# Fitting a minibinder to the copper chaperone PCu(A)C

Target, PCu(A)C from Sphingomonadales: MQMFKPIAAGVLALMLATPIAAHDFKRGTLSIAHPWTRQTAPGQANGGGFMTVSNTGKQADRLIGGSSPASTRVEIHTMSMAGGVMRMRPLPNGLPIPAGGKLELKPGSHHIMLIGLKKPLKLGTMVPLTLRFEKAGTVTVQLKVEAITYGTGAGHDH

Starting binder, 65 residues: DKEKKIKKLFEELFFNFFFSQPDFSEINIKSVFKEFKKYLKQLLKNGFAKEEIKEILKYMKKKYK

Modelled complex:
Amino acid sequence: MQMFKPIAAGVLALMLATPIAAHDFKRGTLSIAHPWTRQTAPGQANGGGFMTVSNTGKQADRLIGGSSPASTRVEIHTMSMAGGVMRMRPLPNGLPIPAGGKLELKPGSHHIMLIGLKKPLKLGTMVPLTLRFEKAGTVTVQLKVEAITYGTGAGHDH
Amino acid sequence: DKEKKIKKLFEELFFNFFFSQPDFSEINIKSVFKEFKKYLKQLLKNGFAKEEIKEILKYMKKKYK
């Protein structure tokens, strides 16, 4: 039995103004592209989360937190490395997403921490991550689990 | 160019190793090299990035003794 005629066409309408895509995650004026993490070794306690958040709106927003069923908690961190010294710290007030701009979360810089992983992250799987934004609210993305070497040479794209 | 790629991979794998210590505000990388080498050897044993990790161990020996 075909239950769909369809024609349900009528729907409209309206707002289909934003056509978009299965591969981007959206919430309000925010668009989240390329959410990924790295596979983990057995016994590794934490993982990372990386992505680009674009804001097409006229008001800034702020990434203020998140959660994932894959971990005990989610934090926003920053990291730098200079002169043989690594500095890493949590950002409890989160990170701004400028109006008309973007926030990049990438290795060696600002990033998501998945703290207290419940299972190893396996190459080729997807990990749900709910992001919390100050103005836009929450959205769940899927982090693609990439190889442990992902992004090391290629993240250098000009 | 090749050395630049290996340096970047070293930094990112060291970052992954360090994830479990969120209370640090900073650390001298040399002070934990023994533990980081153990982490790299665990990755080798599990088949992760075998050739790249061999290059990182060689880089560390040359650069940091």

The target's site includes strands rich in methionine (Met79, Met81, Met86, Met88 and Met113), the positively charged Arg38 and Arg87, and loops around Ala41 and Ile148. The binder meets it mainly with its first helix, a short strand and its second helix.

All structures and binding changes here come from a computational model, and none is measured. Each mutant is compared with the template, the best design so far, which is initially the starting binder.

## 1. Position 25

Q: What happens with alanine in place of the binder's Ser25?

A: Predicted binding is essentially unchanged, and the template stays. This loop residue hydrogen-bonds backbone to backbone with the target's Met88, which alanine does equally well without a hydroxyl. Elsewhere, the binder's Phe15 picks up the target's Phe50.

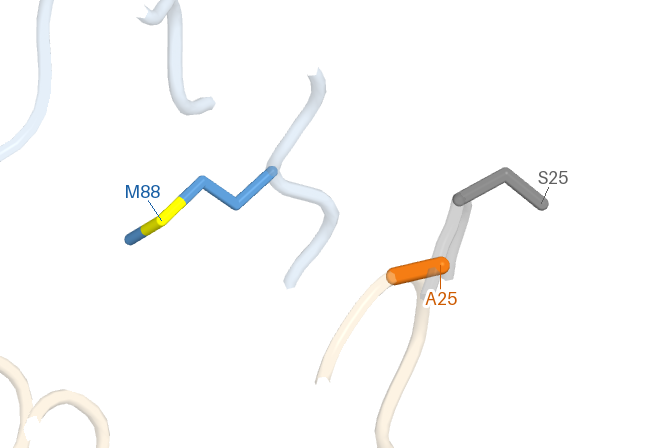
Alanine in place of Ser25 beside the target's Met88, with the old side chain gray, the new one orange and target residues blue. In every panel, a dashed line is a polar contact in that particular model; the text goes by what most predictions agree on, which may be fewer bonds.

## 2. Positions 26 and 49

Q: What about aspartate in place of Glu26, with glutamine in place of Ala49?

A: By the model, this mutant is about as likely to bind, so neither mutation is kept. On the binder's strand, the shorter acid gives up packing on the target's Val85 but keeps the salt bridge to Arg87 and adds one to Arg89. The binder's Gln49, in a loop, settles against the target's Thr149, while its Ser25 loses the backbone bond to Met88. Gains and losses may cancel.

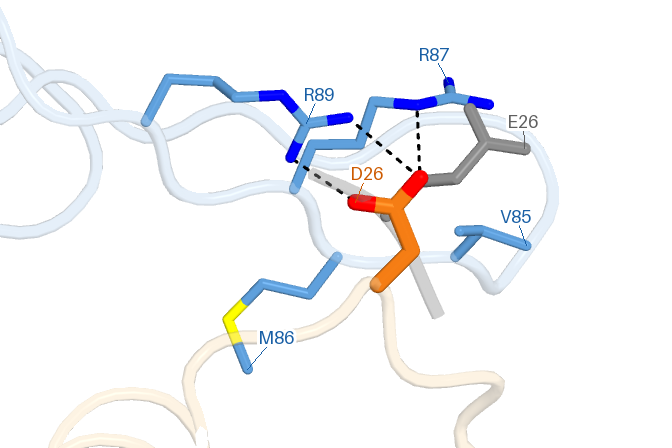
Aspartate in place of Glu26, with the target's Val85, Met86, Arg87 and Arg89.

## 3. Positions 4 and 48

Q: How does the binder fare with arginine in place of Lys4 and tyrosine in place of Phe48?

A: The pair is predicted to leave binding much as it was, and is not adopted. Neither basic side chain at position 4, in the first helix, holds a steady contact. Tyrosine rests on the target's Gln39 and Ile148 just as phenylalanine does, so its hydroxyl seems to add little.

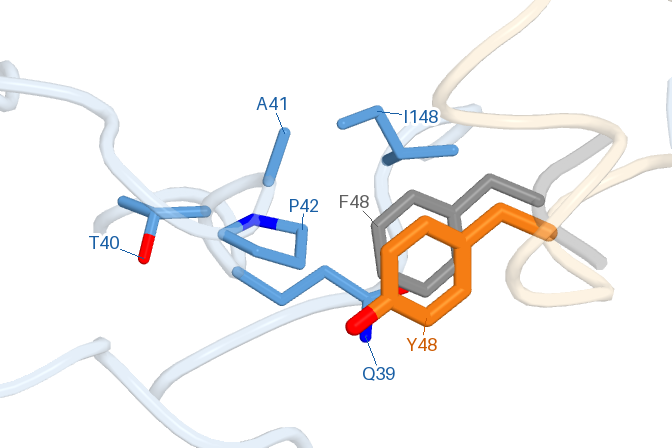
Tyrosine in place of Phe48, with the target's Gln39 to Pro42 and Ile148.

## 4. Positions 22 and 28

Q: What comes of serine in place of Pro22 and glutamine in place of Asn28?

A: The model sees no real difference in binding, and the template stands. The binder's loop position 22 has no lasting contact either way. On its strand, Asn28 grazes the target's Gly84, and the longer glutamine merely brushes Val85 as well.

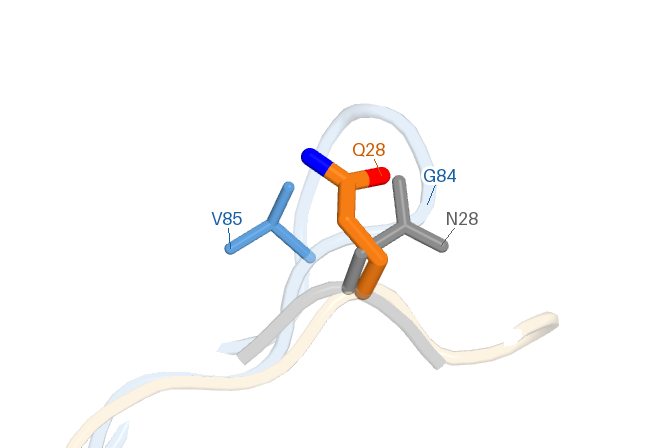
Glutamine in place of Asn28, near the target's Gly84 and Val85.

## 5. Position 18

Q: What does isoleucine in place of Phe18 do?

A: Predicted binding holds about level, so phenylalanine stays. From the binder's first helix, the ring packs on the target's Met86 and Met88. Isoleucine keeps both and reaches Met79, suggesting that these flexible, oily side chains accept a hydrophobic partner without needing an aromatic one.

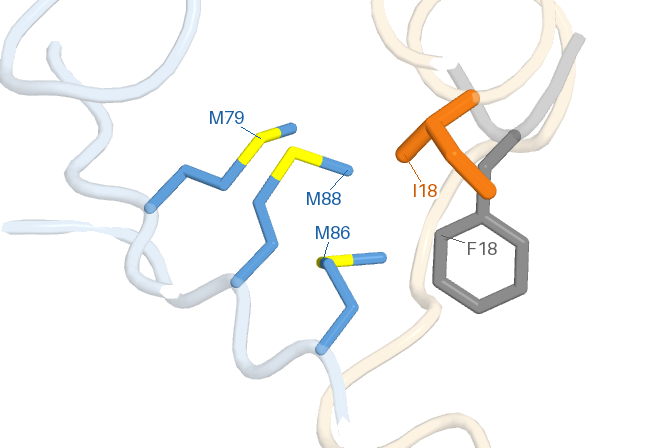
Isoleucine in place of Phe18, among the target's Met79, Met86 and Met88.

## 6. Position 19

Q: And isoleucine in place of Phe19?

A: This mutation is predicted to strengthen binding greatly, and the mutant becomes the template. Phenylalanine, in the binder's first helix, packs on the target's Asn46, Gly48 and Met113. Isoleucine retains the backbone hydrogen bond to Asn46 and the Met113 contact, but trades the other packing for Met88. A compact, branched side chain probably fits between these methionines better than a broad ring.

The binder's Phe15 also gains the target's Phe50, though the same contact brings no predicted benefit in the first mutant.

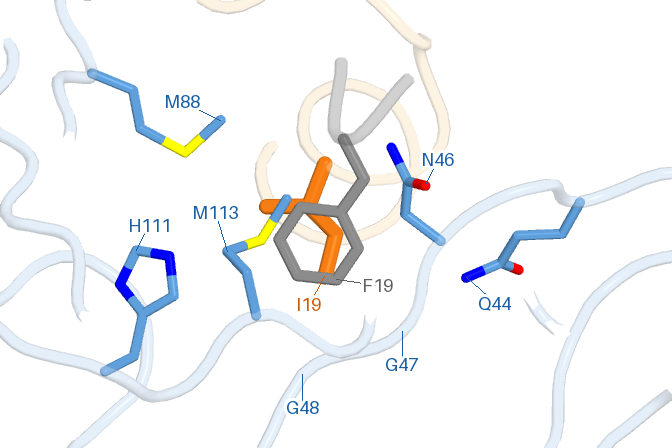
Isoleucine in place of Phe19, with target residues including Asn46, Gly48, Met88 and Met113.

## 7. Position 39

Q: What is the effect of alanine in place of the binder's Tyr39?

A: The mutant is less likely to bind, by the model, and is set aside. Tyrosine extends from the second helix to the target's Ala41, whereas alanine makes no steady contact. Removing the large ring plausibly leaves that target loop less well covered.

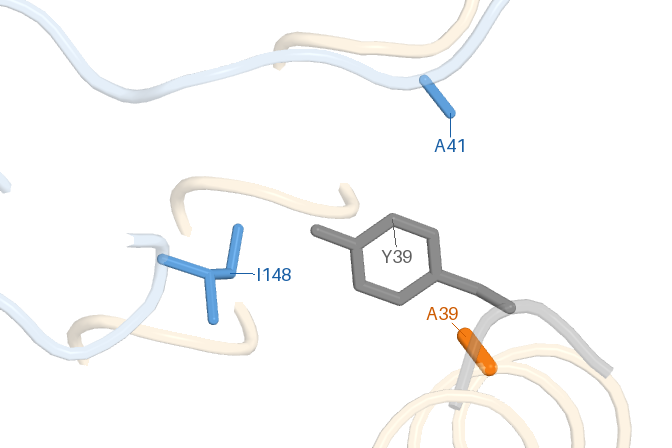
Alanine in place of Tyr39, with the target's Ala41 and Ile148.

## 8. Positions 9 and 26

Q: What happens with serine in place of Leu9 and tryptophan in place of Glu26?

A: Together they are predicted to impair binding, so the template is retained. Leu9, in the binder's first helix, lies across the target's Thr149, Thr152 and Ala154. Serine keeps only Thr152, adding a hydrogen bond to its backbone. Tryptophan still leans on the target's Arg87 but loses Val85 and, being uncharged, the salt bridge. Either mutation could be responsible.

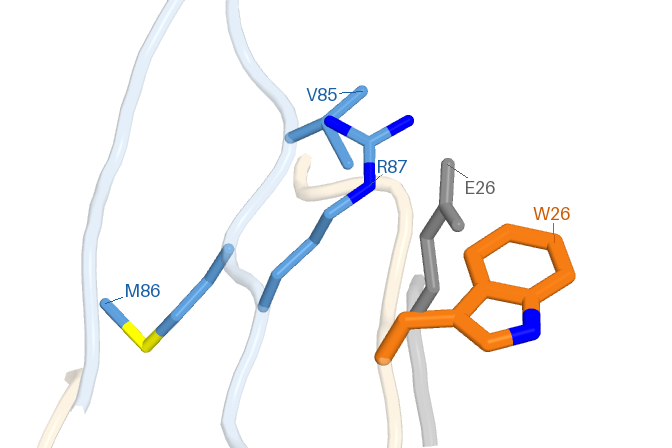
Tryptophan in place of Glu26, beside the target's Val85, Met86 and Arg87.

## 9. Positions 26 and 46

Q: What about lysine in place of Glu26, with glutamine in place of the binder's Asn46?

A: Weaker binding is predicted, and both are dropped. Lysine has no steady target contact, and the backbone bonds from the binder's Ile27 and Ile29 to the target's Met86 and Gly84 disappear. Glutamine, in the second helix, keeps asparagine's contact with the target's Pro42. The likelier culprit is therefore the charge reversal, which could push the strand away from the target's Arg87.

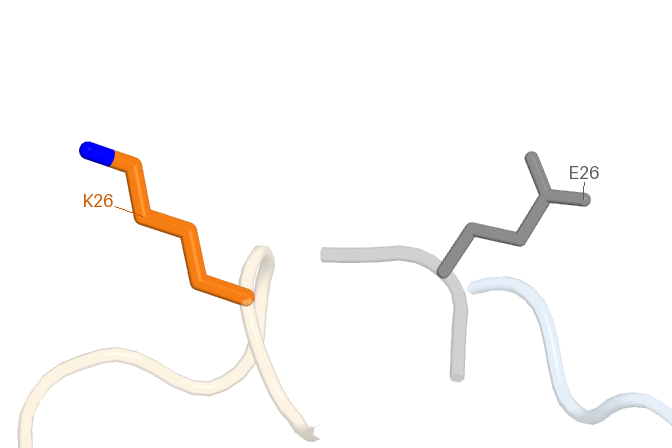
Lysine in place of Glu26, with the old binder laid onto the new pose and no target residue near enough to draw.

## 10. Positions 9 and 13

Q: How do phenylalanine in place of Leu9 and arginine in place of Leu13 fare?

A: By the model, this mutant is far less likely to bind, and it goes no further. Both mutations lie in the binder's first helix. Phenylalanine keeps only the target's Thr152 from leucine's contacts. Leu13 packs on the target's Ile148, while arginine bonds to that residue's backbone, packs on Thr149 and brings a positive charge close to Arg38. Repulsion and lost hydrophobic packing may both contribute.

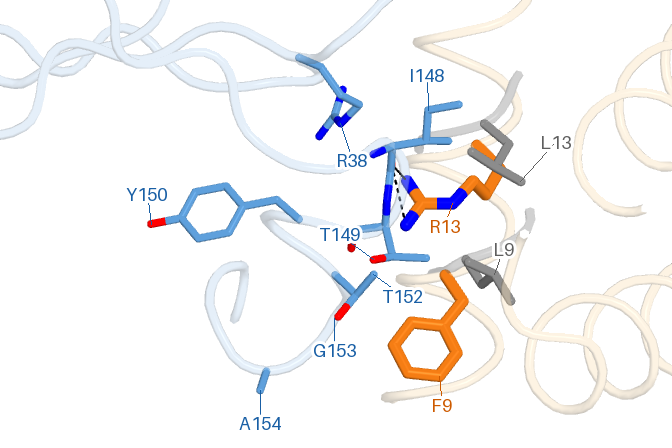
Arginine in place of Leu13 and phenylalanine in place of Leu9, with target residues including Arg38, Ile148, Thr149 and Thr152.

## 11. Positions 18 and 48

Q: What follows from leucine in place of Phe18 and methionine in place of Phe48?

A: Predicted binding hardly moves, leaving the template as it is. In this template Phe18 touches the target's Met79, Met86 and Met88, while leucine keeps only Met86. Methionine preserves the contact with the target's Gln39. New hydrogen bonds, including one from the binder's Asn16 to the target's Arg38, may offset the lost packing.

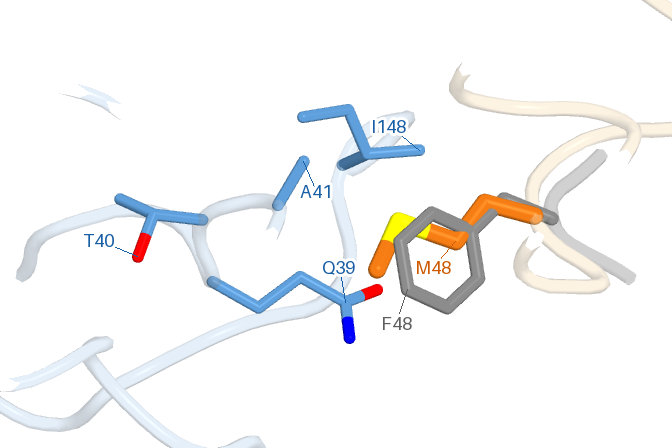
Methionine in place of Phe48, with the target's Gln39, Thr40, Ala41 and Ile148.

## 12. Positions 44 and 48

Q: What about isoleucine in place of Leu44, again with methionine in place of Phe48?

A: The pair is predicted to improve binding, and both enter the template. The contacts do not explain why: position 44, in the binder's second helix, has no steady target partner before or after, and position 48 still packs on the target's Gln39. Neither mutation is tested alone, so neither can take the credit.

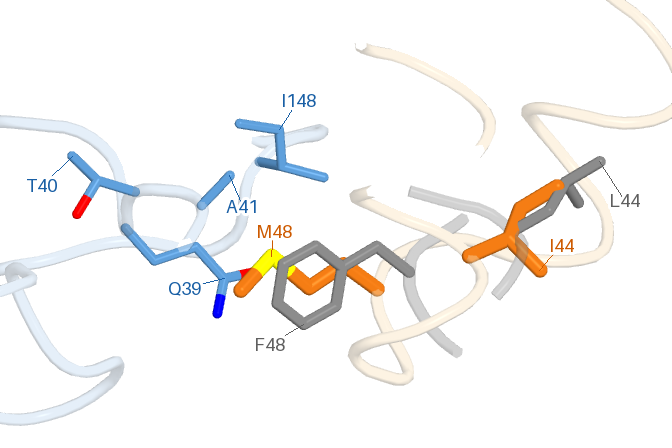
Methionine in place of Phe48 and isoleucine in place of Leu44, with the target's Gln39, Thr40, Ala41 and Ile148.

## 13. Position 5

Q: What does alanine in place of Lys5 do?

A: It makes no appreciable difference to predicted binding and is not kept. Early in the binder's first helix, lysine just skims the target's Gly153, while alanine packs on Ala154. This edge of the site appears to matter little.

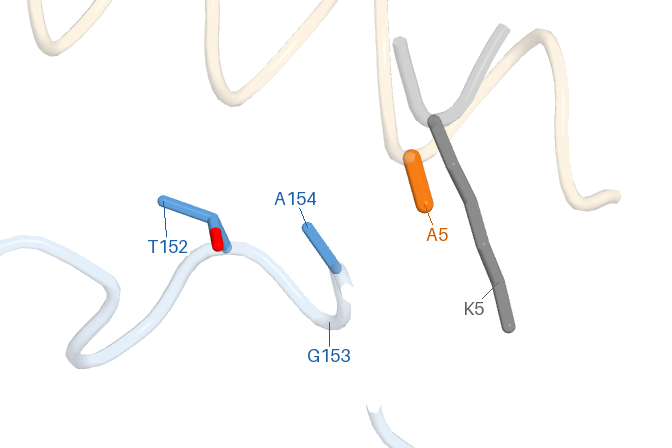
Alanine in place of Lys5, near the target's Thr152, Gly153 and Ala154.

## 14. Positions 12 and 27

Q: What comes of aspartate in place of Glu12 and valine in place of Ile27?

A: The mutant is more likely to bind, by the model, and becomes the template. In the binder's first helix, aspartate keeps the salt bridge to the target's Arg38 and the packing on Thr152, but leaves Pro107. Valine maintains the strand's backbone bond to the target's Met86.

The binder's Glu11 now touches the target's Met81, and its Asn16 packs on and hydrogen-bonds to Arg38. The shorter acid may make room for Asn16, although that bond also appears in mutants that do not improve, and the two mutations are not separated.

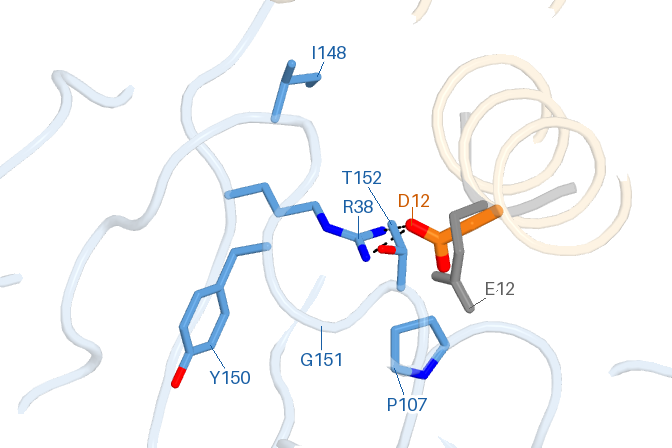
Aspartate in place of Glu12, with target residues including Arg38, Pro107 and Thr152.

## 15. Positions 24 and 25

Q: What happens with glutamate in place of Phe24 and alanine in place of Ser25?

A: These mutations are predicted to weaken binding sharply, and neither is kept. Locally little changes: the binder's loop position 24 still only grazes the target's Met88, and position 25 keeps its backbone bond to it. Farther away, the binder's Asn16, Asn46 and Met48 lose their respective contacts with the target's Ile148, Pro42 and Gln39. Perhaps the ring supports the binder's own shape in a way a charged residue cannot.

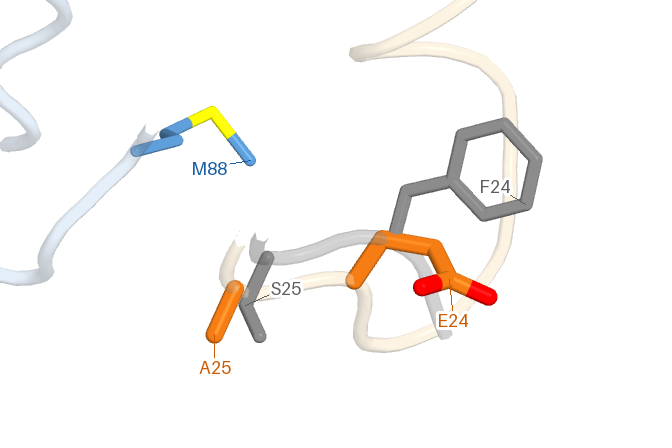
Alanine in place of Ser25 and glutamate in place of Phe24, beside the target's Met88.

## 16. Position 25

Q: What does alanine in place of Ser25 do alone on this template?

A: Predicted binding is about the same, and serine stays. The backbone bond to the target's Met88 persists, though the binder's Ile19 and Glu52 slip off the target's Gly47 and Thr149. Since alanine alone is tolerated, the previous mutant's large drop points to glutamate at position 24.

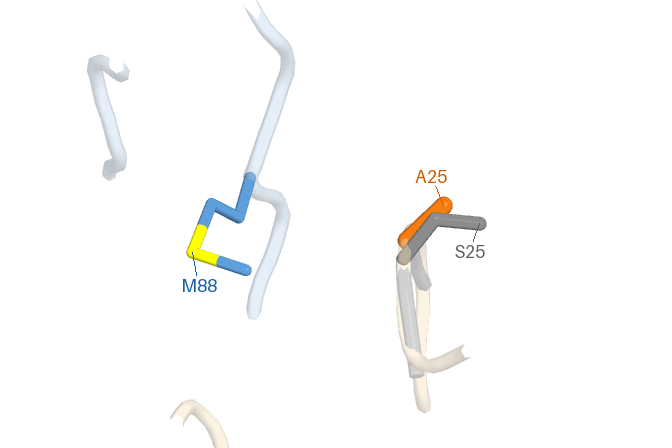
Alanine in place of Ser25, next to the target's Met88.

## The resulting design

The best design is mutant 14: DKEKKIKKLFEDLFFNFFISQPDFSEVNIKSVFKEFKKYLKQLIKNGMAKEEIKEILKYMKKKYK

It carries Asp12, Ile19, Val27, Ile44 and Met48. By the model, it is far more likely to bind than the starting binder, and its interface is predicted with confidence.

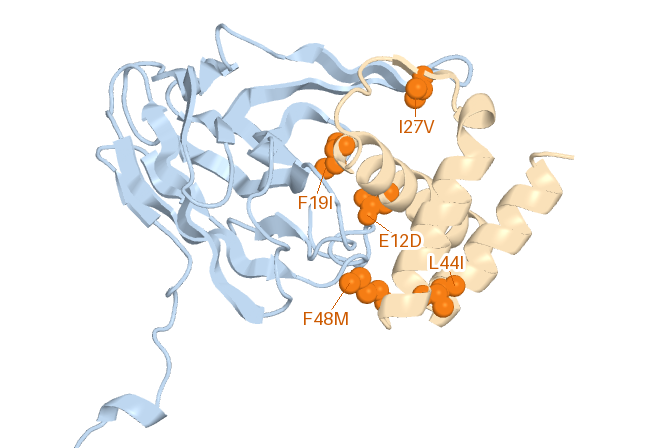
The final complex, with the target pale blue, the binder pale orange and side chains that differ from the start as orange spheres.

## What this target wants

The predictions favor hydrophobic side chains at binder positions 14, 15, 18 and 19, covering the target's methionine-rich surface. The clearest preference is isoleucine over phenylalanine at 19, against the target's Met88 and Met113, while position 18 is more tolerant.

They also favor acids at binder positions 12 and 26, facing the target's Arg38 and Arg87. Binder positions 25, 27 and 29 should keep their backbone bonds to the target's Met88, Met86 and Gly84. Against the target's loops, the favored design retains Leu9, Leu13 and Tyr39, and adds Ile44 with Met48 as a pair.

Trimming the binder's Tyr39 to alanine is predicted to impair binding. On evidence from paired mutations, it also seems best to avoid positive charge at binder positions 13 and 26, near the target's arginines, and glutamate in place of Phe24, even though that ring scarcely meets the target.